# Reading a Binder Against the Bertelyvirus Tape Measure Protein

## The starting design and how it sits

The target is the tape measure protein from Bertelyvirus, possibly just one domain of it. In tailed phages, this kind of protein helps set the length of the tail. All structures here, and all gains, losses and ties, are computed estimates, not measurements.

Target sequence: MLSRQTRTQHIVLVTVDPAKFTPEFMEEFRAHFFDYETIEEHIEHLGSLYGRGVIEGFPHEFIEGYGVAKEMGISFKTLVEQTELLYDYEEVEIRP

The binder is a minibinder of 64 residues, and each step tries a replacement on the incumbent, the best design so far.

Starting design: MIEGLRRARAQGYDFSDVREDDLRVFPDPEGAYLKIGDVTLFAKNYDPRSEADRRAILAELRAR

Co-folded model of the target and the binder:
Amino acid sequence: MLSRQTRTQHIVLVTVDPAKFTPEFMEEFRAHFFDYETIEEHIEHLGSLYGRGVIEGFPHEFIEGYGVAKEMGISFKTLVEQTELLYDYEEVEIRP
Amino acid sequence: MIEGLRRARAQGYDFSDVREDDLRVFPDPEGAYLKIGDVTLFAKNYDPRSEADRRAILAELRAR
């Protein structure tokens, strides 16, 4: 059997309208979903969902906790999607 | 999920004709993301290995 490791990188530009992340929105989201204090935490979360393929990034897409992406100013752009073979990992295992 | 489903319906998304094959599940350490067309919901207590949970979700989606 032959095994190899691969690494996939996703670099995603996540855009939001900060005016839509009102104190009321931030408090309600913390009460029902995750304890996010900053808009950057929301950006990180959204980027993860997009990179994992959970959300597709269409403007009309409904995302739990946010509603319709377009109405929150939420959009995504893939900057890098790249997979590489970790060949050096196999050579390192041979070294004592 | 229940509140997100109500909000999605208020925005015009319809789930009355959803089939079992239309539901995609993405496991998460805190539950699962449930994707139906252009709607993504988070189910905090959903067990992706539970057929009972899957049936309950489909029933909830089909409810009016």

In the model, the binder lays one helix and three strands against the target. From helix 1, binder R7 forms a salt bridge with target E28, and A8 rests on target F62. In the loop that follows, the side chain of Y13 touches F62 and hydrogen-bonds to the backbone of H60. F26 on strand 1 covers target G53 and V54. On strand 2, Y33 meets H45, L49 and V54, while K35 pairs with the acids E56 and E61. Strand 3 runs along the target's F62 to E64 stretch, with backbone hydrogen bonds from T40 and with L41 against F62 and E64.

## Around F62: the loop, helix 1 and strand 3

Q: Binder position 13 sits in the loop after helix 1. Would the Y13H variant outcompete the incumbent for the target?

A: No, plausibly it would lose. Y13 touches target F62 and hydrogen-bonds to the backbone of H60. With H13 the model finds no placement it trusts, so there are no new contacts to read. Histidine is smaller and more polar than tyrosine, which may suit F62 less. Y13 stays.

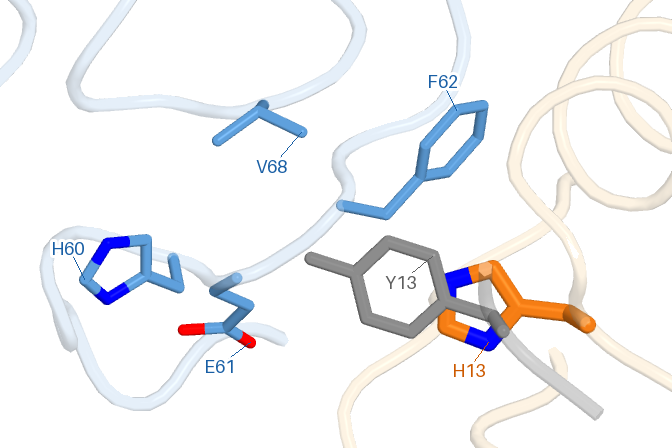
Y13H, with the old side chain gray, the new one orange and target residues H60, E61, F62 and V68 blue. In every panel, a dashed line is a polar contact in that particular model; the text counts only contacts that most of the models share.

Q: Position 8 lies on helix 1. Does A8D help or hurt?

A: Hurts, by prediction, and badly. A8 is a small, non-polar residue resting on target F62. D8 leaves the model without a dependable pose. A likely reason is that a charged side chain is a poor neighbor for an aromatic ring. The incumbent keeps A8.

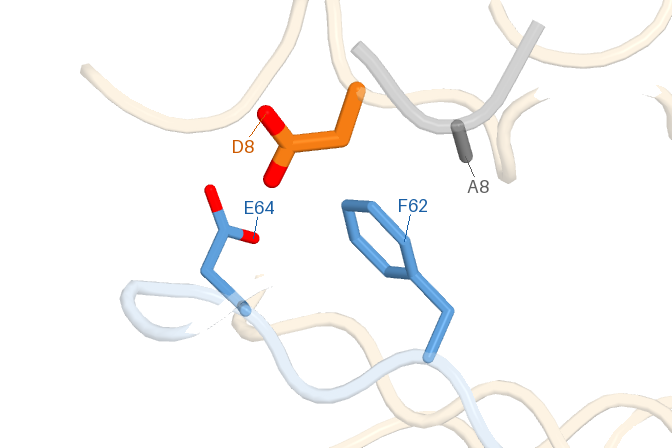
A8D, laid onto the earlier design's pose, with target residues F62 and E64.

Q: Position 41 is on strand 3. Tell me what L41K does to affinity for the target.

A: Lowers it a great deal, the prediction says. L41 lies against target F62 and E64, and K41 yields no reliable pose. Lysine could in principle attract the acid E64, but it gives up leucine's non-polar character beside F62, and that may cost more. L41 remains.

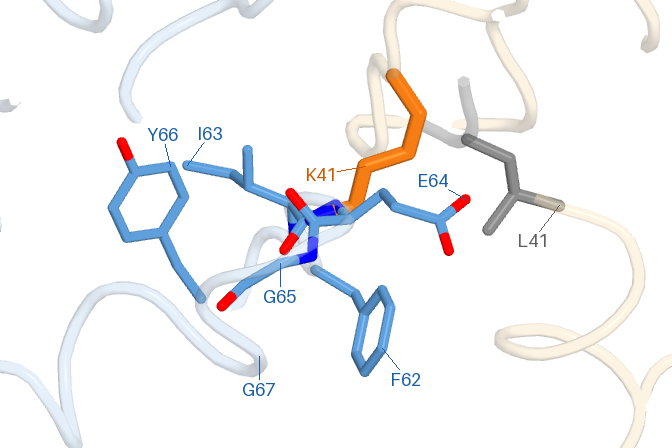
L41K, laid onto the earlier design's pose, near target residues F62, I63, E64 and G65.

## Strand 2 and the start of the chain

Q: Position 35 is on strand 2. Would the K35R variant outcompete the incumbent for the target?

A: Yes, plausibly it would. K35 already pairs with target E56 and E61. R35 keeps both salt bridges and adds a side-chain hydrogen bond to the backbone of V54, which may be the benefit, since arginine can form more hydrogen bonds than lysine. The helix also resettles: E3 now meets target H32 and F33, and R7 touches F33 instead of F62, while G4 and Y13 lose their hydrogen bonds to E64 and H60. R35 is carried forward.

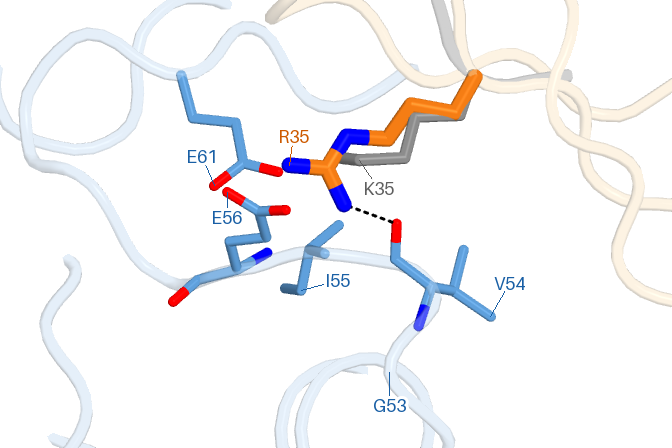
K35R, with target residues V54, E56 and E61 among those drawn.

Q: Position 3 is near the start of helix 1. Does E3F help or hurt?

A: Hurts, in the model's estimate, and severely. E3 touches target H32 and F33; F3 keeps F33 but loses H32. Elsewhere, R7 gives up its salt bridge with E28, though it gains a hydrogen bond to the backbone of Y66. The lost charge pairing probably matters, since opposite charges attract. E3 stays.

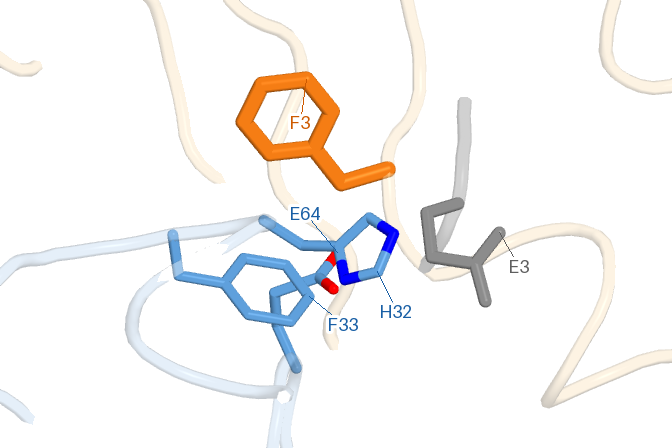
E3F, with target residues H32, F33 and E64.

Q: Position 1 is the binder's first residue. Tell me what M1Y does to affinity for the target.

A: Lowers it, as predicted. Both M1 and Y1 only graze target E64, so the local contacts explain little. The one listed change is elsewhere: binder R24 loses its salt bridge with target E56, which may account for the drop. M1 is kept.

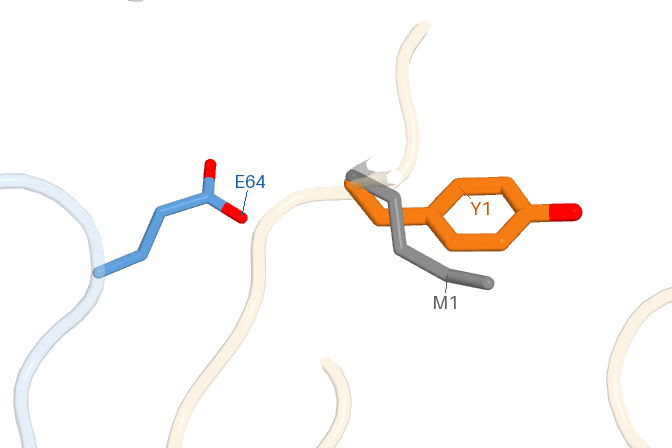
M1Y, with target residue E64.

## Strand 3 and the loop that leads into it

Q: Back to position 41. Would the L41I variant outcompete the incumbent for the target?

A: No, plausibly it would lose, and by a wide margin. In this incumbent L41 lies against target E64, and I41 gives no pose the model stands behind. Isoleucine matches leucine in size and polarity and differs only in where it branches, so side-chain shape may matter here. The contacts alone don't settle it. L41 remains.

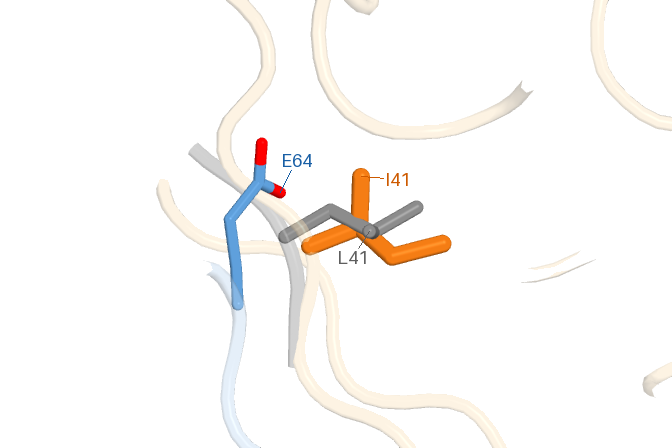
L41I, with target residue E64.

Q: Position 38 is in the loop between strands 2 and 3. Does D38F help or hurt?

A: Hurts, according to the prediction. F38 gains contact with target F58 and H60 and keeps the backbone hydrogen bonding with F62, so the local picture looks richer, not poorer. On the helix, though, E3 loses H32 and F33, and R7 moves from F33 to F62. That shift may be the cost, but the contacts don't prove it. D38 is retained.

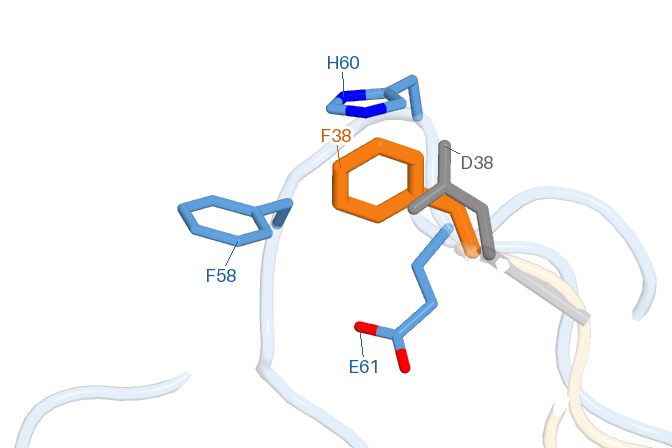
D38F, with target residues F58, H60 and E61.

Q: Position 41 once more, now with an acid. Tell me what L41D does to affinity for the target.

A: Lowers it sharply, by the model's reckoning. L41 touches target E64, and D41 leaves no believable pose. An aspartate here would bring a negative charge toward a glutamate, and like charges repel, which is a plausible cause. The leucine stays in the incumbent.

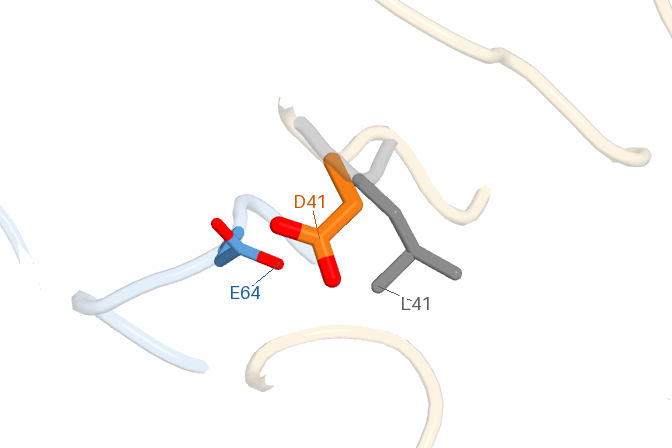
L41D, laid onto the earlier design's pose, with target residue E64.

## The aromatic contacts of the loop and strand 1

Q: Position 13 again. Would the Y13F variant outcompete the incumbent for the target?

A: Yes, plausibly it would. In this incumbent Y13 touches target F62 but no longer hydrogen-bonds to H60, so its hydroxyl has no listed partner. F13 keeps the aromatic contact without that polar group, which probably suits F62. R35 also changes, gaining a hydrogen bond to the backbone of G53 and losing its salt bridge with E61. F13 joins R35 in the incumbent.

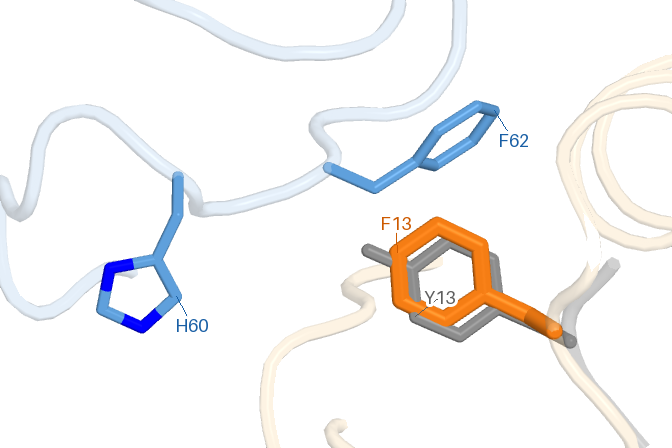
Y13F, with target residues H60 and F62.

Q: Position 26 is on strand 1. Does F26A help or hurt?

A: Hurts, the model predicts, and heavily. F26 covers target G53 and V54, whereas A26 makes only a faint contact with V54. R35 also loses its hydrogen bond to the backbone of G53. The simplest inference is that alanine is too small to replace the lost non-polar contact. F26 stays.

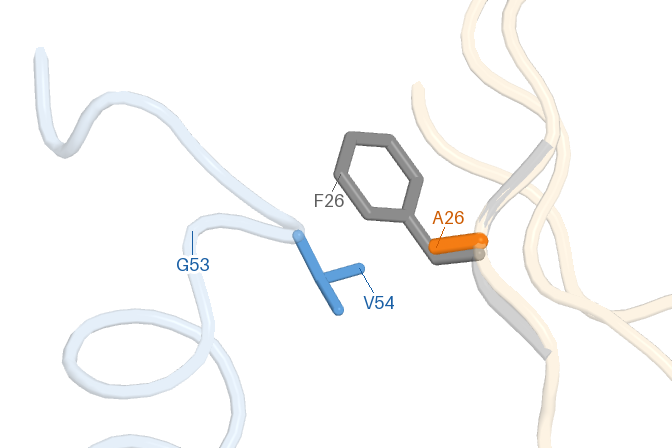
F26A, with target residues G53 and V54.

## The helix 1 face

Q: Position 7 sits on helix 1. Tell me what R7Q does to affinity for the target.

A: Lowers it greatly, in prediction. R7 forms a salt bridge with target E28 and touches F33. Q7 turns to F62 and G65 and hydrogen-bonds to the backbone of G65, while E3 gains a hydrogen bond to H32. These gains evidently don't make up the difference. Glutamine has no charge to pair with E28, which is the likely loss. R7 is kept.

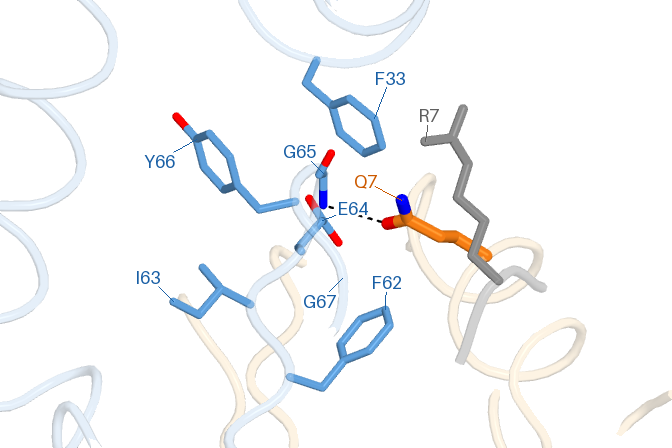
R7Q, with target residues F33, F62, E64 and G65 among those drawn.

Q: Position 8 again, this time with a larger non-polar residue. Would the A8L variant outcompete the incumbent for the target?

A: No, plausibly it would lose by a lot. L8 touches target F62 just as A8 does, so the contact itself survives. Around it, R7 loses F33 and D38 loses its contact and hydrogen bond with H60, although Y33 gains a hydrogen bond to H45. Leucine's extra bulk may disturb the fit. A8 remains.

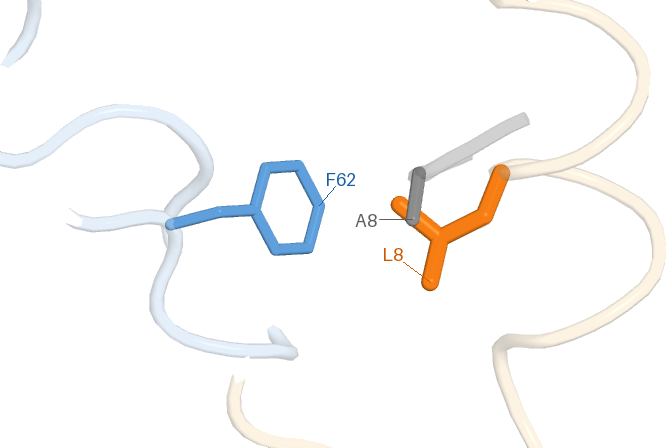
A8L, with target residue F62.

Q: Position 3 again. Does E3L help or hurt?

A: Hurts, and strongly, on the computed evidence. L3 keeps target F33 but loses H32, and the nearby R7 swaps F33 for F62. L41 also drops its contact with E64. Leucine lacks glutamate's charge and polarity, which may be what H32 favors. E3 stays in the incumbent.

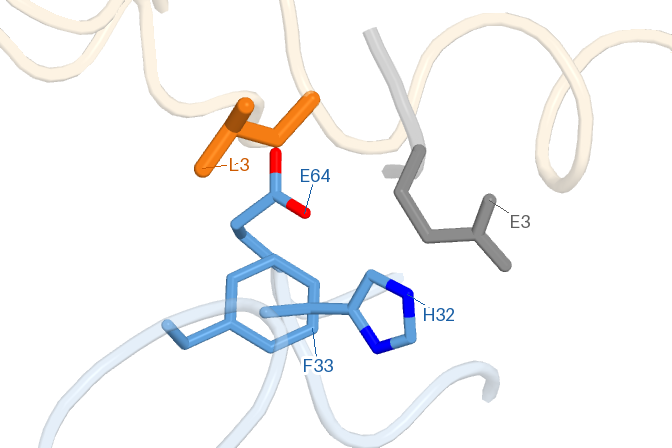
E3L, with target residues H32, F33 and E64.

## Strand 2, strand 3 and the loop

Q: Position 35, now with F13 in place. Tell me what R35K does to affinity for the target.

A: Lowers it markedly, as modelled. K35 keeps the hydrogen bond to the backbone of V54 and the salt bridge with E56, and it even regains one with E61. What it loses is the hydrogen bond to the backbone of G53, and D38 now sits near E56 with a like charge. Those may contribute, but the contacts only partly explain so large a drop. R35 stays.

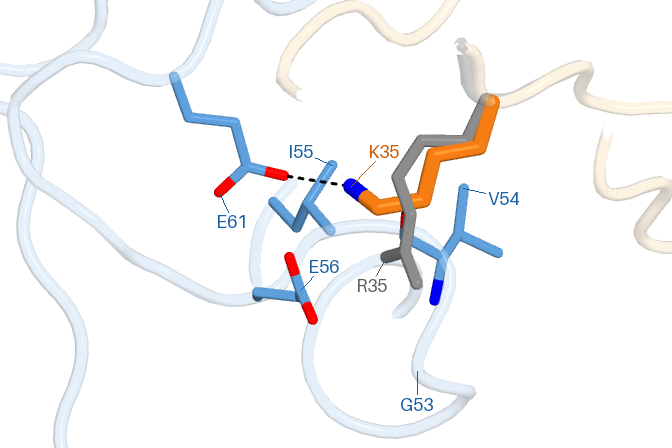
R35K, with target residues G53, V54, E56 and E61 among those drawn.

Q: Position 40 is on strand 3. Would the T40V variant outcompete the incumbent for the target?

A: Yes, plausibly it would. T40 touches target I55, while V40 touches V54, and the backbone hydrogen bonding with F62 and E64 is unchanged. Valine swaps a hydroxyl for a methyl group, which probably suits a non-polar neighbor. R35 regains its salt bridge with E61 but loses its hydrogen bond to G53, and L41 loses its contact with E64. V40 is carried forward with R35 and F13.

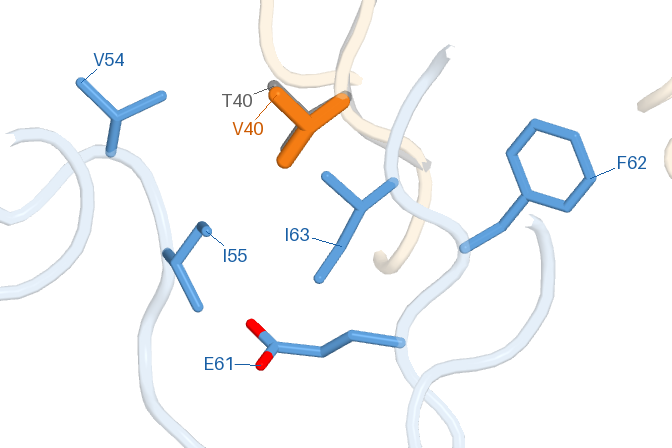
T40V, with target residues V54, I55, E61 and F62 among those drawn.

Q: Position 13 once more. Does F13M help or hurt?

A: Hurts, the prediction holds, and by a large margin. M13 touches target F62, as F13 does, and D38 gains a contact with E61. Methionine is non-polar but not aromatic, so the missing ring is the likely reason. F13 stays.

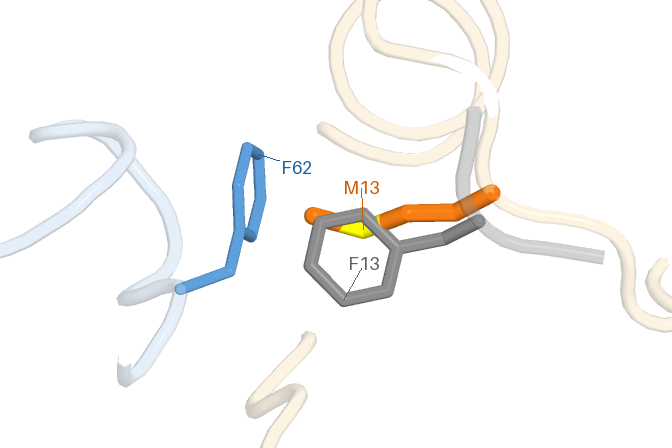
F13M, with target residue F62.

## The best design as a whole

The best design carries K35R, Y13F and T40V, and it is predicted to be far better than the starting design. Whether it really binds is unknown.

Best design: MIEGLRRARAQGFDFSDVREDDLRVFPDPEGAYLRIGDVVLFAKNYDPRSEADRRAILAELRAR

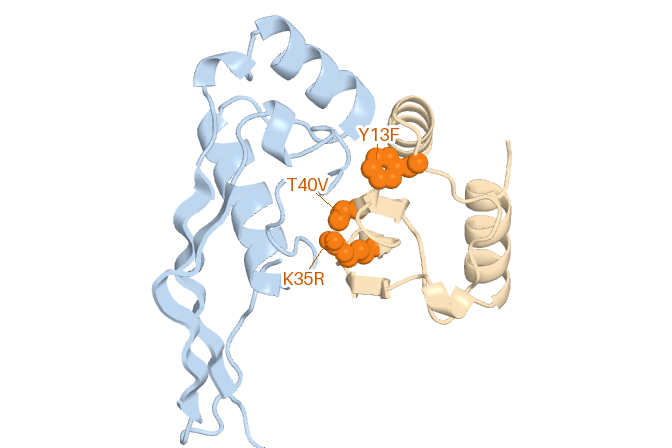
The whole complex, target pale blue and binder pale orange, with the side chains that differ from the start as orange spheres.

## What this target wants from a binder

The predictions favor a non-polar aromatic residue at binder position 13, against target F62: phenylalanine does better than tyrosine, while histidine and methionine both fall behind. Beside it, position 8 favors something small and non-polar, since both a charge and extra bulk cost a great deal there.

Charge matters where the target offers acids. Arginine at position 35 faces target E56 and E61 and is preferred to lysine in two separate comparisons, though the contacts only partly say why. Arginine at position 7 pairs with E28, and neutral glutamine is a poor substitute. At position 3, glutamate meets H32 and F33, and both non-polar replacements lose H32 and fare much worse.

On the strands, position 26 favors a large aromatic side chain over G53 and V54, and position 40 favors valine near V54. Position 41 favors leucine: lysine, aspartate and even isoleucine all do far worse. Yet L41 has no listed contact in the best design, so its role may lie partly in shape or in the binder's own fold.

What to avoid, then, is a charge or added bulk at position 8, a lost charge at position 7 or 3, and a shrunken side chain at position 26. Added contacts are no guarantee either: D38F gains neighbors and is still predicted to be worse.